Student: The target is a putative IMPACT family translation regulator from Deinococcus: MNLGTGGLVRAYGGTAAACLSAAPRTLVRPRQTLTVSVPFEHVGALYHLLGTLDTVRGEETYGAHGVTLGAQLYPEDAGAFTRHLLDATRGAAVIEHGRGGA

The starting binder is a nanobody: QVQLQESGGGSVQAGGSLKLSCAASGRTSSFSLMGWFRQAPGQDREFVATILKNGEAFYADSVKGRFTISRDNAKNTGYLQMNSLKPEDTAVYYCAAYNFEGRGGGGADEYWGQGTQVTVSS

Computed backbone of the complex, before any changes:
């Protein structure tokens, strides 16, 4: 789809007039979940980058590898976040989709 | 506002011991995480040890069994006891602290000290 929101509009299937005007559906913007791990020497870069975006994070888990957390961020931010974090950590970050901490 | 001050660095011969301290000023709440990192000239900064508020500690493999991290939450002070020192331990040692509590968004408060030199001679 070459429209900005065209695929999403089809998924909702309707005219706005129909409806559910008490709760405007188009104002809800889902976030995607990334599971992010960084070595301890890069924890500052992780939190700095998360602080520059509109994110929600779960609890951290810790181990000899470093810090792991779930981060929820808007889909349009996920690519840039991933690129910047890999850059800042010289490729040491591990980023997986689909899981986040509570 | 929050500042970390390292102390206890210096020169020792191989096999010796040093104890580093990292005292925080400016805030009274305990940090979620305190840690030590080190950097030798021409090398990347390296993780040494970290300690959670509950006292659970993690170490780089290169220092396990020789270094012990501890903290005094009431004093907002962290410590690194370094025993059986080797010339390879020569570096500037940095204290770091992080506060994750009270954050609704993604970021955290991060604080670093200025570093203290540790030199271990043969």

How does it sit?

Tutor: Numbering sequentially along each chain, binder L33, F37, F47, T50, L52 and F58 gather around target F40, E41 and Y62. In CDR3, Y98 meets target V43, F100 and A108 lean on target Y47, and the G106 backbone hydrogen-bonds to target R57. All structures and binding effects here are computed, not measured. Each design builds on the best so far, the template.

Student: Would you expect F58Y, R103T, G104T and A108S to loosen its hold?

Tutor: Yes, the predicted hold loosens. Binder F58 originally rests on target F40, Y62 and G63, while R103 and G104 only graze the surface. No reliable pose emerges, so contacts cannot single out a swap.

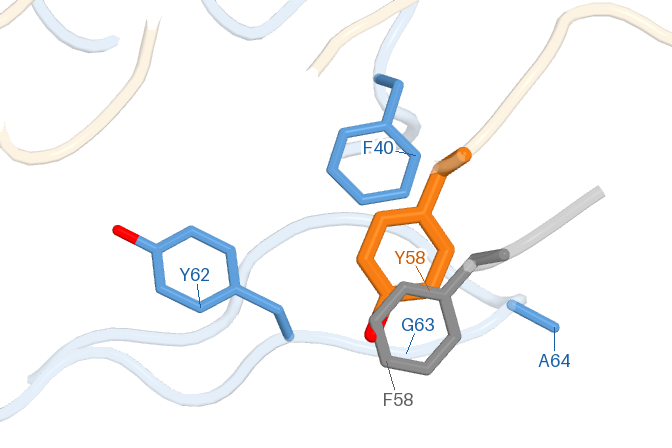
F58Y beside target F40, Y62, G63 and A64, with the old side chain gray, the new orange and target residues blue. Dashes in these pictures mark polar contacts in a single prediction; the text goes by what most predictions agree on, which may be fewer bonds.

Student: How does L33M affect the thermodynamic favorability of binding?

Tutor: It is predicted to go up, making this the template. This CDR1 position keeps target F40 and trades Y62 for V43, perhaps because flexible methionine fits that hydrophobic patch better. Binder G106 also gains a backbone hydrogen bond with target T55.

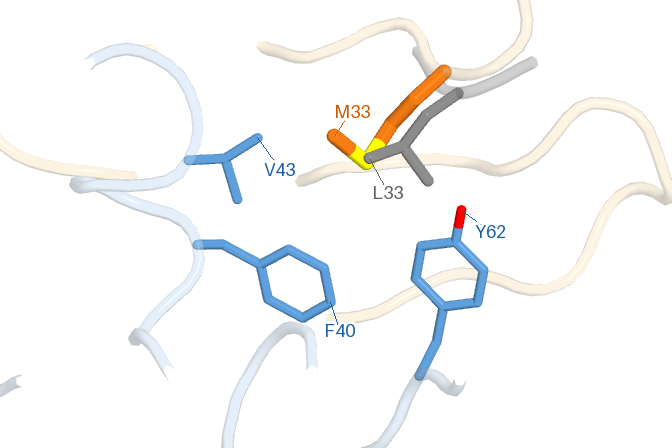
L33M with target F40, V43 and Y62.

Student: What's the effect of F100K on binding?

Tutor: Negative, as modelled. The ring lies against target V43, Y47, E60 and Y62, whereas lysine only brushes Y47 and E60. The binder shifts, and its G106 loses hydrogen bonds to target T55 and R57. A charged chain seems a poor substitute for a broad, nonpolar face.

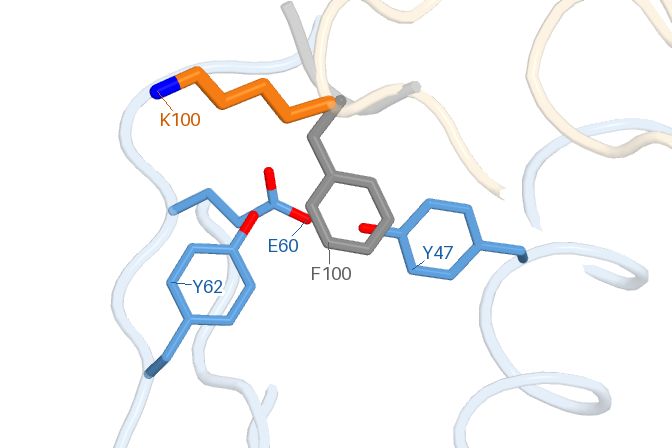
F100K with target Y47, E60 and Y62, the old binder overlaid on the new pose.

Student: Would T50L, L52I and F58L loosen the hold?

Tutor: Yes, greatly, in the prediction. In the template, these CDR2 residues cover target F40 and Y62. The variant has no dependable pose to explain the loss, but hydrophobicity alone appears insufficient.

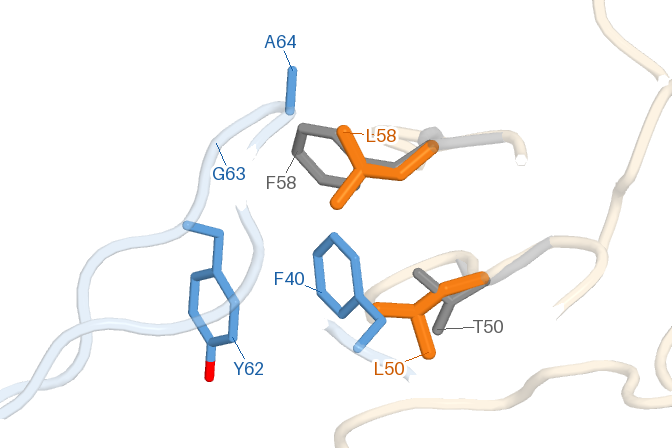
F58L and T50L overlaid on the template's pose, near target F40 and Y62.

Student: How does favorability respond to L52V, N99D, G105R and D109P?

Tutor: Computed favorability rises, and all four enter the template. In CDR3, R105 forms a salt bridge with target D54 that glycine cannot offer, though it also nears the target's positive R31. Binder V52 still touches target Y62, while D99 and P109 make no lasting contact. Binder M33, G102 and R103 gain contacts with target Y62, R57 and G58, respectively. The salt bridge plausibly helps, but no swap is isolated.

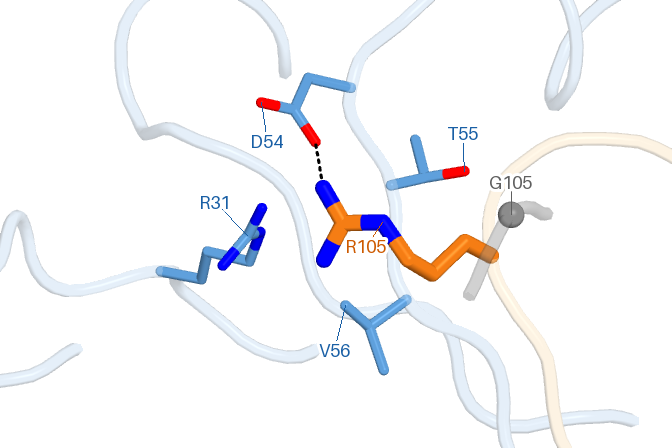
G105R with target R31, D54, T55 and V56.

Student: What do S32D, V52L, K53R and R105G do to binding?

Tutor: Negative, and the predicted loss is large. The salt bridge disappears, as do backbone hydrogen bonds from binder G102 and G104 to target R57. Binder L52 keeps target Y62, while D32 and R53 have no stable partner. This fits a useful role for R105 without proving it.

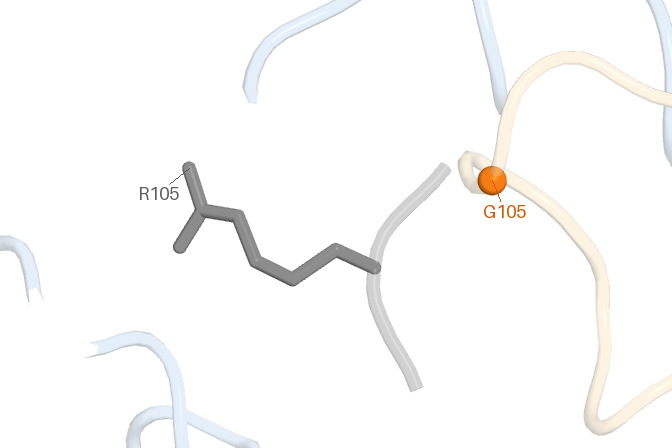
R105G, the old binder overlaid on the new pose, with no target residue near enough to draw.

Student: Would you expect T50F, F58Y and G107Y to loosen the grip?

Tutor: Yes, the modelled grip loosens sharply. All three positions keep their partners, though binder G106 loses a hydrogen bond to target T55. Added bulk may strain the fit, but the contacts hardly explain so large a drop.

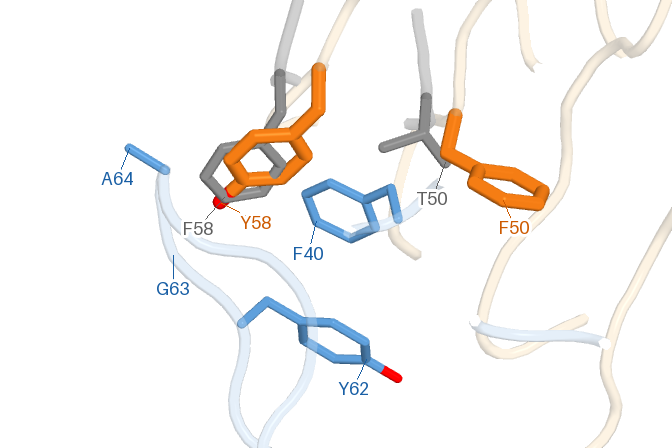
F58Y and T50F with target F40, Y62, G63 and A64.

Student: How is favorability affected by V52I, G107N and A108W?

Tutor: It is predicted to fall steeply. Tryptophan reaches beyond target Y47 to L50 and R57, and binder I52 retains target Y62. However, binder positions 102 and 107 lose their hydrogen bonds to target R57, and G106 loses those to target T55. Extra packing apparently cannot repay a disturbed loop.

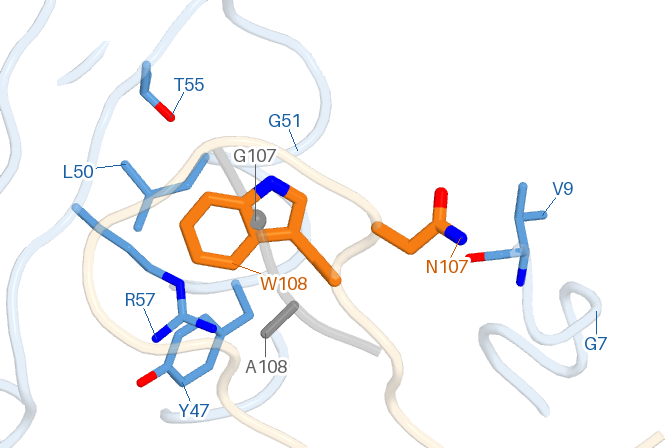
A108W and G107N near target Y47, L50, T55 and R57, the old binder overlaid on the new pose.

Student: And the effect of Y98S?

Tutor: Negative, strongly so by computation. The template's tyrosine presses on target V43, and with serine no trustworthy pose is found. The ring probably supplies packing that serine cannot, and may also brace CDR3.

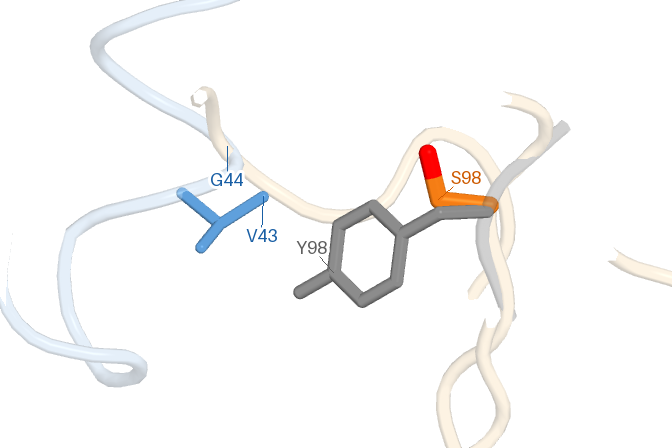
Y98S overlaid on the template's pose, beside target V43 and G44.

Student: Would S29T, V52L and G102S loosen the hold?

Tutor: Yes, it is expected to loosen. Binder position 102 exchanges its backbone hydrogen bond to target R57 for one with E59, and binder F100 also lets go of R57, which may be the cost. Contacts at binder positions 29 and 52 are unchanged.

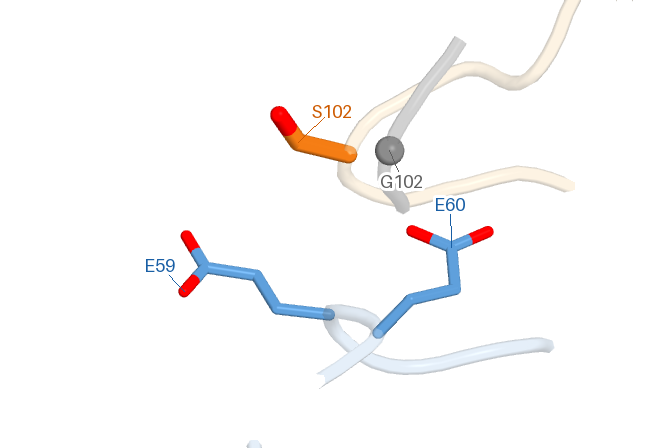
G102S with target E59 and E60.

Student: What happens to favorability with K53R, F58Y and E101G?

Tutor: It goes up in the prediction, giving a new template. Binder Y58 covers target F40, Y62, G63 and A64 just as phenylalanine does, and binder positions 53 and 101 make no persistent contact before or after. The contacts leave the gain unexplained. F58Y and K53R also appear in losing designs, so a group's result need not apply to each member.

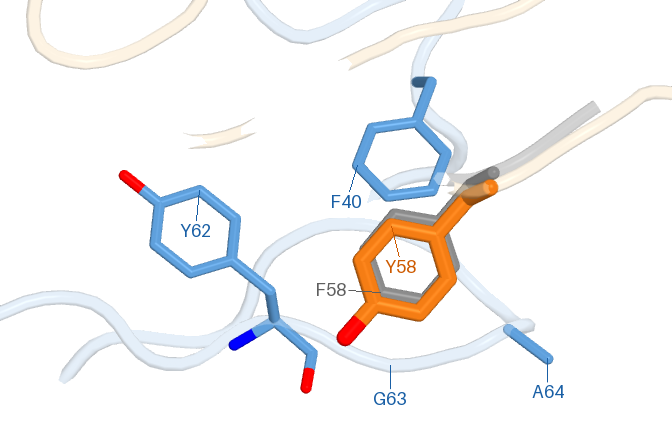
F58Y against target F40, Y62, G63 and A64.

Student: What's the effect of Y58N, F100Y and R103L?

Tutor: Negative, by a wide computed margin. The swaps alter both rings that flank target Y62, plus the arginine resting on target G58. Asparagine may offer too little surface, but without a credible pose that remains a guess.

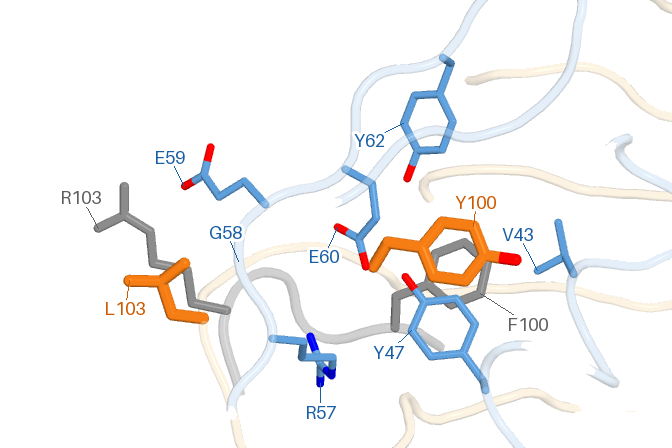
F100Y and R103L near target V43, Y47, G58 and Y62.

Student: Would you expect F100K, G102K and G106H to loosen the hold?

Tutor: Yes, the predicted hold is far weaker. In the template, all three backbones hydrogen-bond to target R57. No pose is convincing, though losing the ring and bringing lysines near an arginine could both hurt.

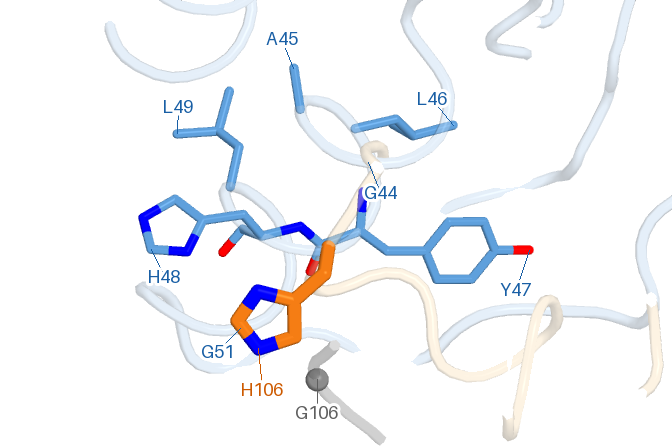
G106H overlaid on the template's pose, near target Y47, H48 and G51.

Student: How does G107A affect favorability?

Tutor: It goes down, as modelled. Alanine keeps the backbone hydrogen bond to target R57, but neighboring binder G106 loses one to target T55. Even a methyl group seems to disturb this turn, perhaps because glycine allows backbone angles that other residues resist.

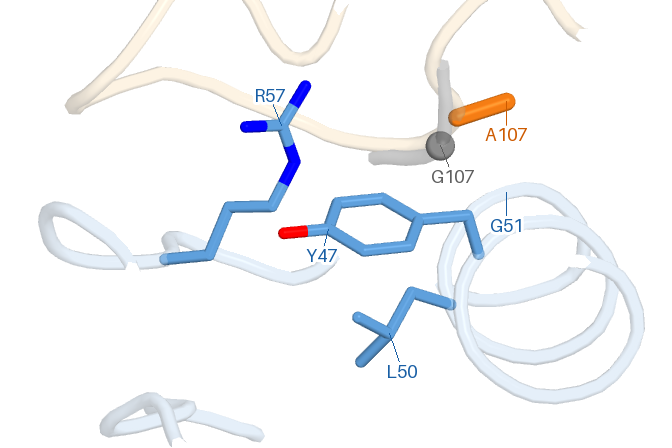
G107A with target Y47, L50, G51 and R57.

Student: What's the effect of Y58F, G104S, R105L and G107R?

Tutor: Negative, with a large predicted drop. The pose moves, and binder S104 gains hydrogen bonds to target L50, L53 and T55. But L105 cannot form the salt bridge, R107 sits near the like charge of target R57, F58 retains only target F40, and G106 releases target T55. Those losses presumably outweigh the new bonds.

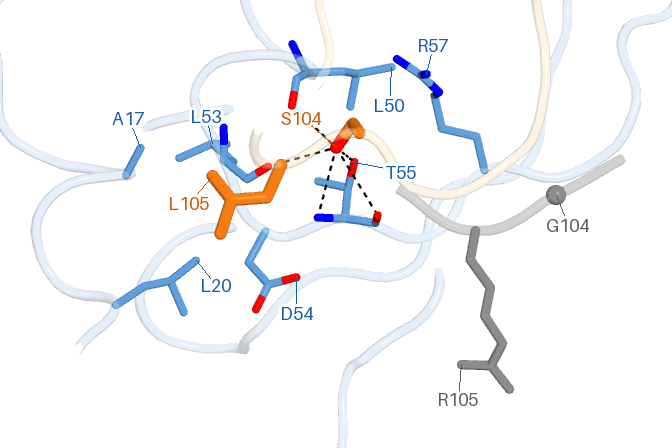
R105L and G104S near target L50, L53, D54 and T55, the old binder overlaid on the new pose.

Student: Would V52F, F100Y and G104A loosen the grip?

Tutor: Yes, the computed grip is much looser. In the template, V52 and F100 touch target Y62, and G104 pairs with the backbone of target R57. Each swap adds bulk, so crowding is possible, but the pose is too uncertain to tell.

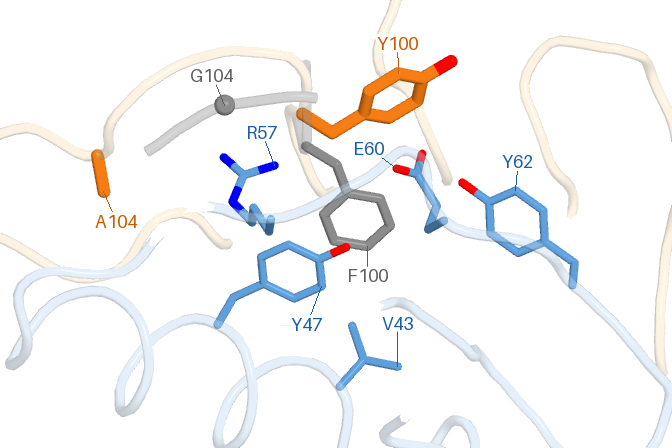
F100Y and G104A overlaid on the template's pose, near target Y47, R57 and Y62.

Student: Which design comes out best overall?

Tutor: The one carrying L33M, L52V, K53R, F58Y, N99D, E101G, G105R and D109P. It is predicted to bind far better than the start, with a confidently modelled interface.

Its sequence is: QVQLQESGGGSVQAGGSLKLSCAASGRTSSFSMMGWFRQAPGQDREFVATIVRNGEAYYADSVKGRFTISRDNAKNTGYLQMNSLKPEDTAVYYCAAYDFGGRGRGGAPEYWGQGTQVTVSS

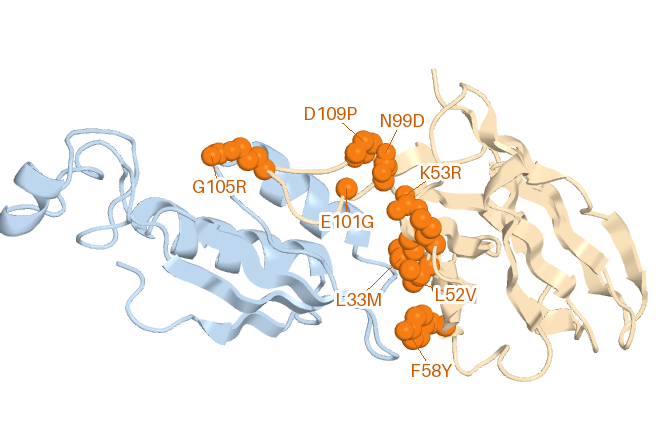
The final complex, target pale blue and binder pale orange, with side chains that differ from the start as orange spheres.

Student: So what does this target want from a binder?

Tutor: The predictions favor a fitted, largely hydrophobic cover over target F40, V43, Y47 and Y62. On the binder, that means flexible M33, aromatic rings at 58, 98 and 100, and compact T50, V52 and A108, alongside framework F37 and F47. They also favor binder glycines at 102, 104, 106 and 107, whose backbones hydrogen-bond to target T55 or R57, with R105 reaching target D54.

Avoid trading binder Y98 or F100 for small or charged residues, or giving G107 a side chain. Extra bulk at binder positions 50, 52 and 108, or at the other contacting glycines, also looks unfavorable, though that evidence comes only from combined swaps.